# Nanobody edits against a Cryobacterium N-acetyltransferase

The target was an N-acetyltransferase from Cryobacterium, possibly a single domain of it: MAHEFAHEPDDRRYTLRVDGQLACIVDYAINGNIIALTRTYTQPPQRGHGYAAELVEFAVTDIEATTDYRIVSSCWYVSAWFERHPERTGLLAR

Starting nanobody (VHH), numbered sequentially along the chain: EVQLVESGGGLVQPGGSLRLSCAASGRTSDLLFMAWFRQAPGQEREFVAGIYVEKGPTLYADSVRGRFTNSRDNSKNTLYLQMNSLRAEDTAVYYCAAKEYTDGSYSLGESGMNYWGQGTLVTVSS

All structures and binding outcomes below were computed, and none was measured.

## Tyr52→Thr/Gly104→Ala/Ser105→Ala/Ser111→Arg

As a result of these binder edits, predicted affinity fell sharply, and the starting design remained the incumbent. Tyr52 in CDR2 had hydrogen-bonded to target Asp62 and lain along that helix from Thr61 to Thr66, while Ser111 in CDR3 had bonded to target Glu4. The design could not be placed reliably. Threonine was probably too short to replace tyrosine, although no edit was isolated.

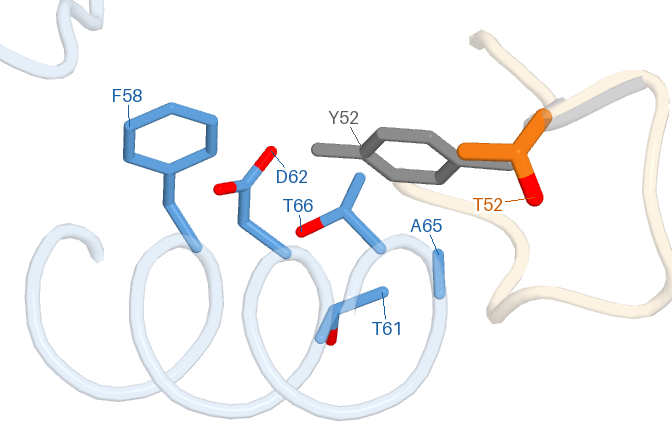
Tyr52→Thr overlaid on the earlier pose, with the old side chain gray, the new one orange, and target Thr61, Asp62, Ala65 and Thr66 blue. Each close-up shows one of several predicted models, with close polar atoms joined by dashes; the text counts only contacts that most of the models share.

## Ser107→Tyr

With Ser107→Tyr, the binder was expected to bind far less tightly. This CDR3 serine had hydrogen-bonded to the backbone of target Phe5, in a strand. No dependable pose emerged, suggesting that an aromatic ring did not fit so close to that strand.

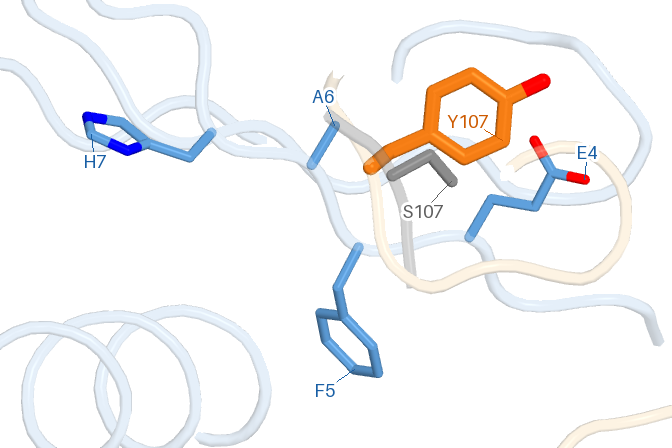
Ser107→Tyr overlaid on the earlier pose, beside target Glu4 through His7.

## Tyr52→Thr/Tyr106→Ala/Ser111→Asp

This variant was predicted to engage the target far less strongly than the incumbent did, and its placement was uncertain. Both tyrosines had hydrogen-bonded to target Asp62, and Tyr106 had also rested against target His7. Shortening them plausibly removed that support, while binder Asp111 may have repelled target Glu4.

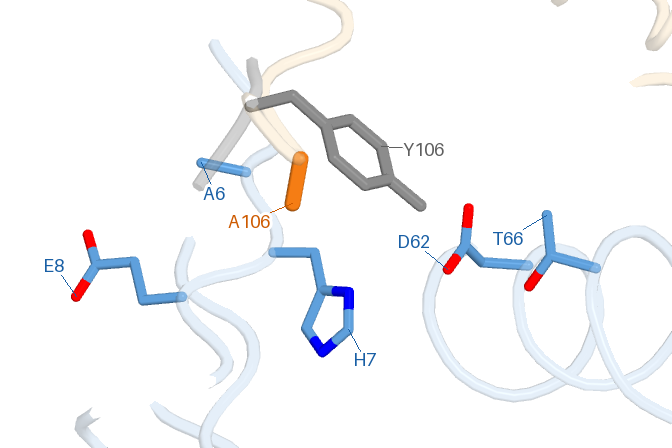
Tyr106→Ala overlaid on the earlier pose, near target His7, Asp62 and Thr66.

## Pro57→Asn/Tyr101→Val/Asp103→Glu

As a result of these edits, computed affinity rose greatly, and all three were carried forward. Pro57 in CDR2 had sat against target Thr61, Glu64 and Ala65. Asn57 kept the latter two contacts and added a hydrogen bond to Glu64, which proline cannot donate. Binder positions 101 and 103 made no steady contact, and Leu59 lost touch with target Glu57. The new bond was the likeliest explanation, but Asn57 was not tested alone.

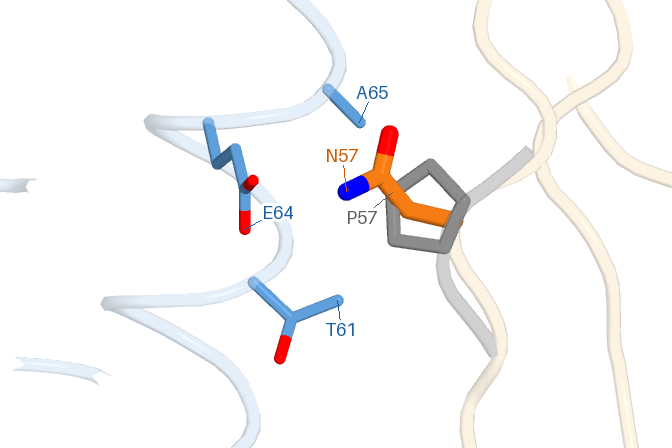
Pro57→Asn beside target Thr61, Glu64 and Ala65.

## Lys55→Val

With Lys55→Val, the binder was expected to bind much less tightly. The CDR2 lysine had formed a salt bridge with target Asp68 and hydrogen bonds to the target backbone at Glu64 and Thr67. Valine retained only the contact with target Ala65. The acidic end of this helix apparently needed a long, positively charged side chain.

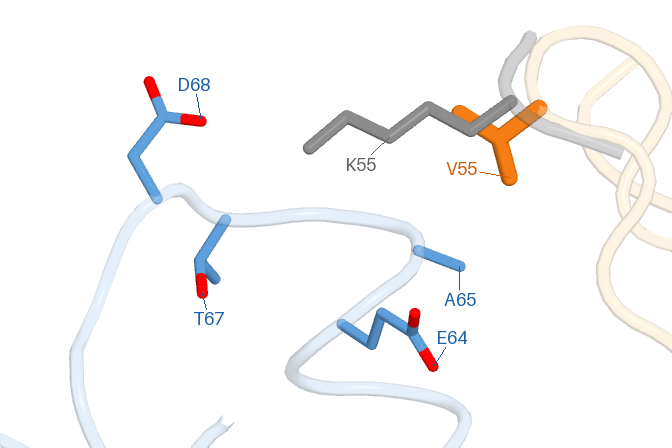
Lys55→Val beside target Glu64, Ala65, Thr67 and Asp68.

## Tyr52→His

The Tyr52→His variant was modelled as engaging the target far more weakly than the incumbent did, with no reliable pose. Although aromatic and able to hydrogen-bond, histidine is shorter than tyrosine. It probably could not both reach target Asp62 and cover the neighbouring helix surface.

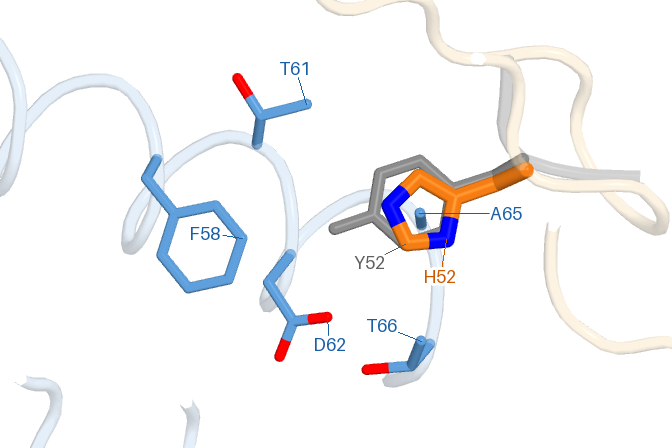
Tyr52→His near target Thr61, Asp62, Ala65 and Thr66.

## Leu59→Pro/Tyr106→Phe/Ser111→Thr

These edits lowered predicted affinity steeply. Pro59 lost leucine's contacts with target Phe58 and Thr61. Phe106 kept the backbone bond to target His7 but no longer packed against it, and lacked the hydroxyl that had bonded to target Asp62. Thr111 only grazed target Glu4. A new contact between binder Leu108 and target Phe5 apparently could not offset these combined losses.

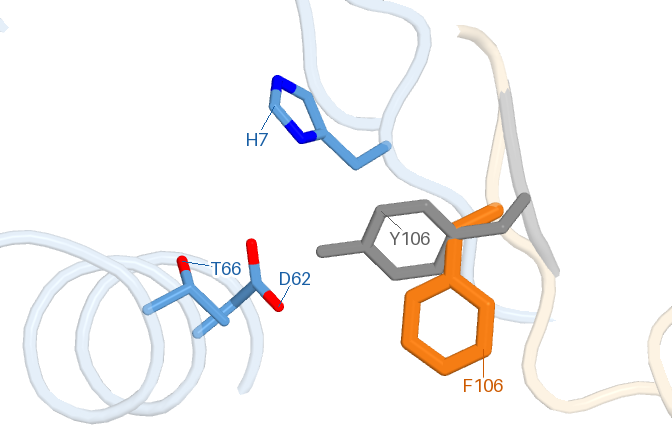
Tyr106→Phe beside target His7, Asp62 and Thr66.

## Leu59→Asn

With Leu59→Asn, the binder was expected to bind less tightly. Leucine had nestled against target Phe58 and Thr61, whereas asparagine scarcely reached them, and binder Tyr52 also lost contact with Thr61. This patch seemed to prefer a hydrophobic partner.

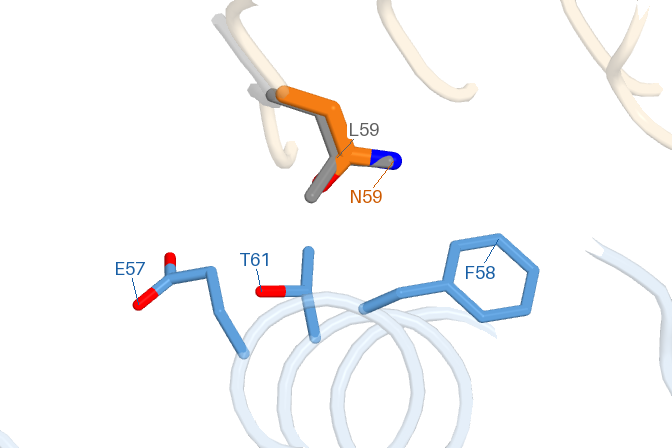
Leu59→Asn beside target Glu57, Phe58 and Thr61.

## Tyr52→Phe/Leu59→Asn/Tyr106→Trp

This design was predicted to engage the target much less strongly than the incumbent did, and it found no convincing pose. It combined the already unfavorable Asn59 with removal of both hydroxyls directed at target Asp62. Tryptophan's bulk may have added strain.

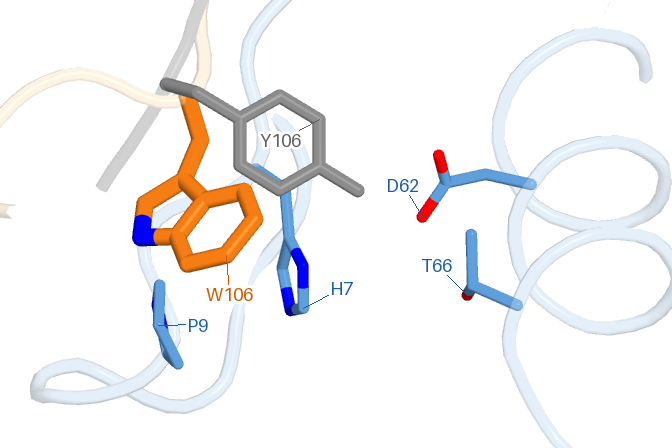
Tyr106→Trp overlaid on the earlier pose, near target His7, Pro9 and Asp62.

## Asp30→Ser/Leu32→Phe/Lys99→Leu/Glu103→Asp

As a result of these edits, predicted affinity increased, and the design became the incumbent, with position 103 back at its starting residue. Phe32 in CDR1 settled against target Thr66, which leucine had only brushed. The other edited positions had no lasting target contact.

Elsewhere, binder Ser105 gained packing with target Pro9, and binder Tyr106 with target Phe58 and Asp62. Binder Tyr52 lost contact with target Thr61, and Ser111 lost its bond to target Glu4. The larger ring or a resettled CDR3 could have contributed, but their effects were not separated.

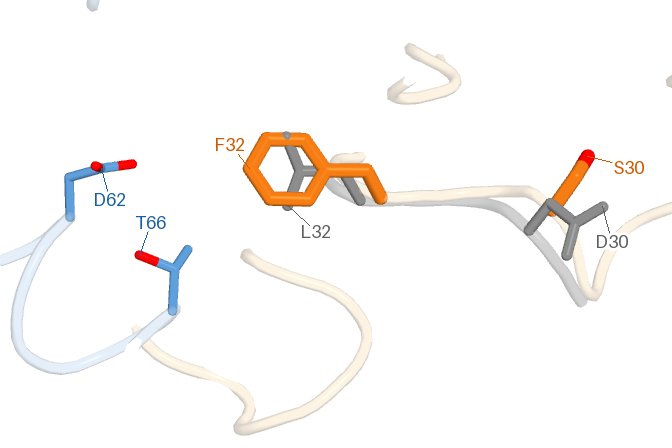
Leu32→Phe/Asp30→Ser with target Asp62 and Thr66.

## Ser105→His/Leu108→Lys/Ser111→Lys

With these edits, the binder was expected to bind far less tightly, and its position was unresolved. Leu108 had lain against target Phe5 and Phe58 while pairing its backbone with that of Phe5. A charge between those rings was probably costly, although the other edits may have shared responsibility.

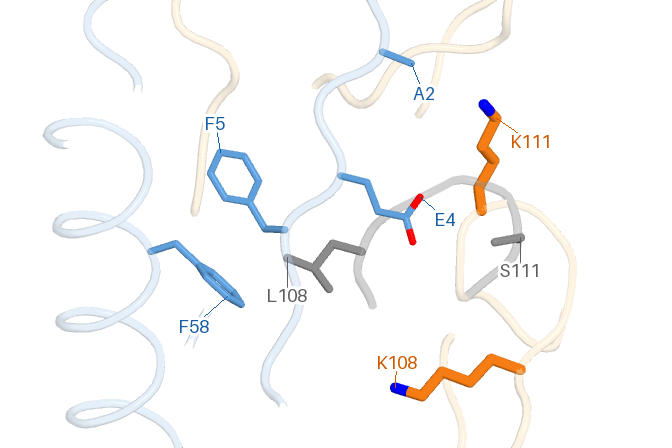
Leu108→Lys/Ser111→Lys overlaid on the earlier pose, near target Glu4, Phe5 and Phe58.

## Tyr52→Phe/Asn57→Lys/Leu59→Val/Tyr106→Val

In the predictions, this variant engaged the target far more weakly than the incumbent did and lacked a trustworthy pose. The edits replaced the side chains bonded to the carboxylates of target Asp62 and Glu64, and shortened the one at 59 facing target Phe58. Any attraction between the new lysine and the acidic helix appeared insufficient.

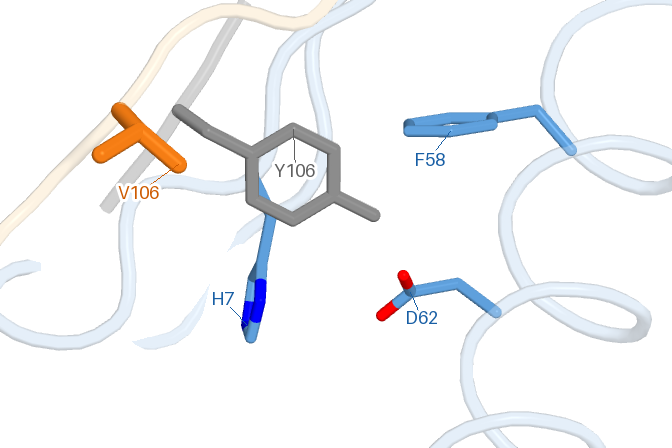
Tyr106→Val overlaid on the earlier pose, near target His7, Phe58 and Asp62.

## Tyr52→Phe/Asn57→Ile/Gly104→Arg/Ser107→Asp

Following these edits, computed affinity dropped sharply, leaving no clear binding geometry. Phe52 and Ile57 could not reproduce the side-chain hydrogen bonds to target Asp62 and Glu64. In the incumbent, Ser107 bonded to target Glu4, so aspartate there may also have introduced repulsion.

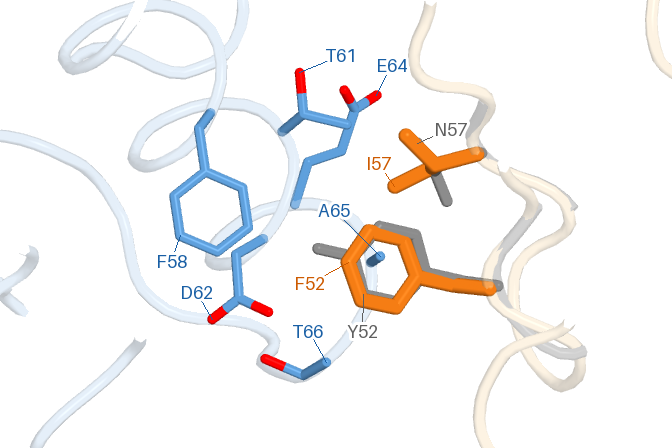
Tyr52→Phe/Asn57→Ile overlaid on the earlier pose, near target Asp62, Glu64 and Ala65.

## Phe32→Arg/Asn57→Tyr/Ser105→Pro/Leu108→Asn

With these edits, much weaker binding was expected, and the binder could not be positioned with confidence. All four original residues had contacted the target. Plausible costs included losing Asn57's bond to target Glu64, constraining CDR3 with proline, and presenting a polar amide to target Phe5 and Phe58.

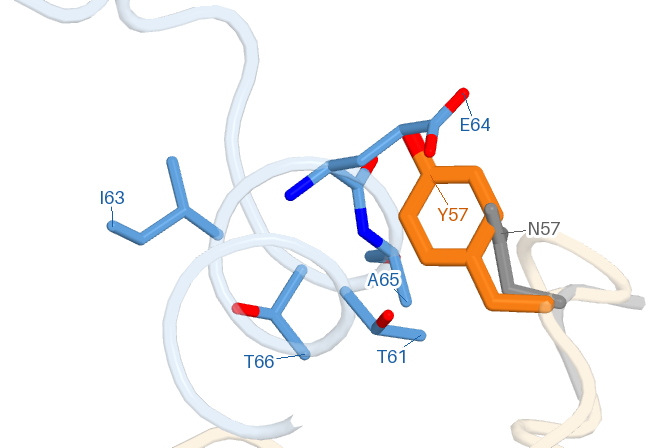
Asn57→Tyr overlaid on the earlier pose, near target Thr61, Glu64 and Ala65.

## Tyr52→Val/Gly104→Phe/Ser105→Arg

This variant was computed to engage the target far less strongly than the incumbent did, without a settled pose. Valine lacked the ring and hydroxyl that Tyr52 had offered target Asp62. The large residues at 104 and 105 may also have crowded target His7 and Pro9.

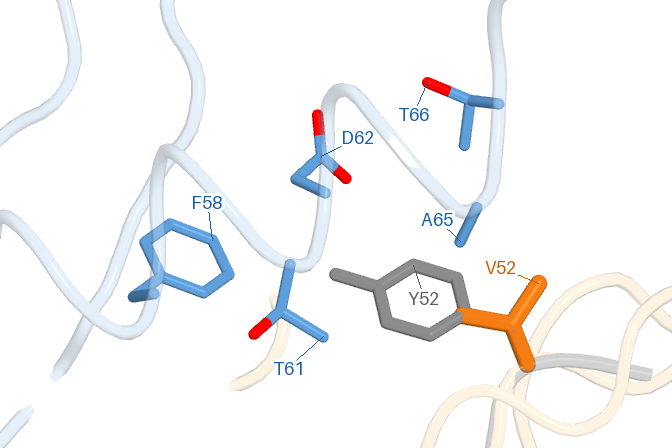
Tyr52→Val overlaid on the earlier pose, near target Asp62, Ala65 and Thr66.

## Gly104→His/Ser105→Thr/Tyr106→Asn

As a result of these edits, predicted affinity decreased greatly. Asn106 preserved the backbone bond to target His7 but lost tyrosine's packing with target His7, Phe58 and Asp62, along with the Asp62 hydrogen bond. His104 and Thr105 made only glancing contacts, and binder Ser107 stopped packing against target Glu4. Binder Arg65 gained a salt bridge with target Glu57, seemingly too little to compensate.

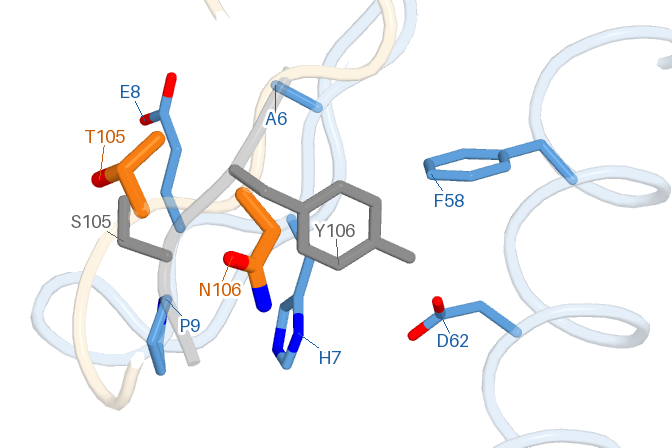
Tyr106→Asn/Ser105→Thr beside target His7, Pro9, Phe58 and Asp62.

## Phe32→Gly/Gly104→Ser/Leu108→Ile

With these edits, the binder was expected to bind about as tightly, and the incumbent was retained. Ile108 reproduced leucine's contacts with target Phe5 and Phe58, and Ser104 remained peripheral. Gly32 lost contact with target Thr66, and packing elsewhere diminished at target Pro9, Glu54 and Phe58. New hydrogen bonds may have balanced this: binder Ser107 reached the backbone of target Phe5, and the backbones of binder Glu110 and Ser111 reached target Glu4.

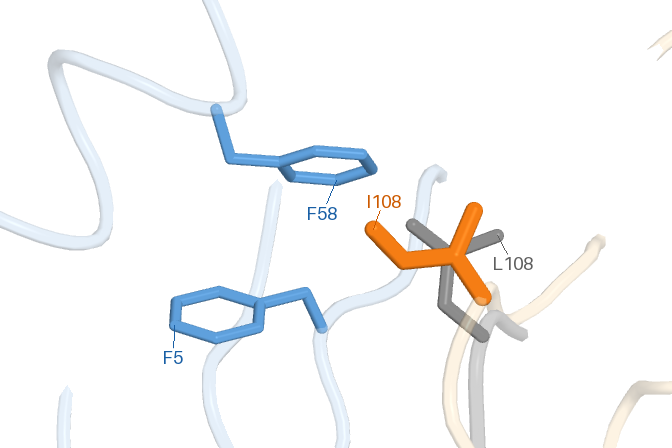
Leu108→Ile beside target Phe5 and Phe58.

## Gly104→Asn/Leu108→Phe/Ser111→Phe

This design was predicted to engage the target much more weakly than the incumbent did, and no credible pose was obtained. Gly104 and Ser111 had hardly contacted the target, whereas Leu108 had fitted against target Phe5 and Phe58. Every edit added bulk, so crowding was plausible, but its location was unknown.

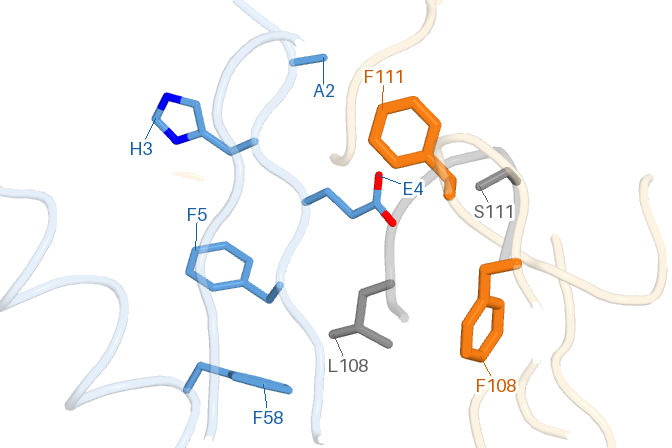
Leu108→Phe/Ser111→Phe overlaid on the earlier pose, near target Glu4, Phe5 and Phe58.

## Gly109→Asn

As a result of Gly109→Asn, predicted affinity increased, and the edit was kept. Glycine had only skimmed target Glu4 and Phe5, whereas asparagine rested against Glu4. The backbone of binder Gly104 gained a hydrogen bond to target His7, and framework Glu46 met target Ala2. These gains apparently outweighed the loss of binder Ser107's contacts with target Glu4 and the approach of like-charged framework Glu44 to that residue.

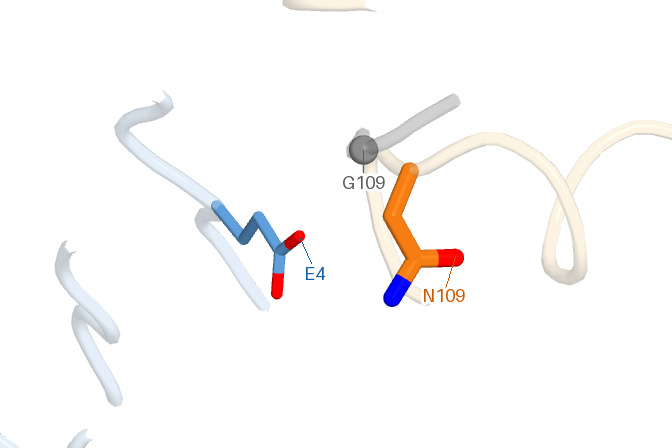
Gly109→Asn beside target Glu4.

## Asp30→Ser/Leu32→Phe/Pro57→Asn/Lys99→Leu/Tyr101→Val/Gly109→Asn

The best design overall carried these net edits. It had a confidently modelled interface and was predicted to bind far more tightly than the starting nanobody.

Final sequence: EVQLVESGGGLVQPGGSLRLSCAASGRTSSLFFMAWFRQAPGQEREFVAGIYVEKGNTLYADSVRGRFTNSRDNSKNTLYLQMNSLRAEDTAVYYCAALEVTDGSYSLNESGMNYWGQGTLVTVSS

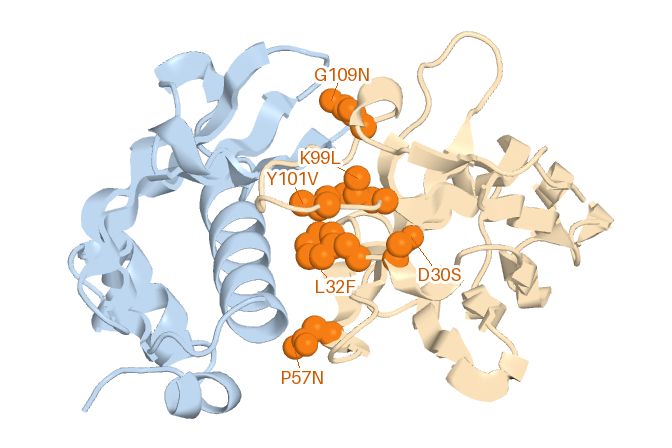
The final complex, with the target pale blue, the binder pale orange and side chains differing from the start as orange spheres.

The predictions favored a binder that held the target's acidic helix with CDR2 and paired with its N-terminal strand through CDR3. Single edits supported tyrosine at binder position 52 for target Asp62, lysine at 55 for the helix end and target Asp68, and hydrophobic leucine at 59 for target Phe58 and Thr61. Asparagine at 57 and phenylalanine at 32 added contacts, but both arrived with other edits, and one design lost Phe32 without a net predicted cost.

In CDR3, the predictions favored backbone bonds from binder positions 106 and 108 to target His7 and Phe5. Combined edits pointed to tyrosine at 106, bridging strand and helix, and leucine or isoleucine at 108. Single edits favored serine over tyrosine at 107 and asparagine over glycine at 109. The changes to avoid, according to the predictions, were replacing Tyr52 or Tyr106, removing the long, charged side chain at 55, making 59 polar, adding bulk at 107 and, less certainly, placing a polar, charged or aromatic residue at 108.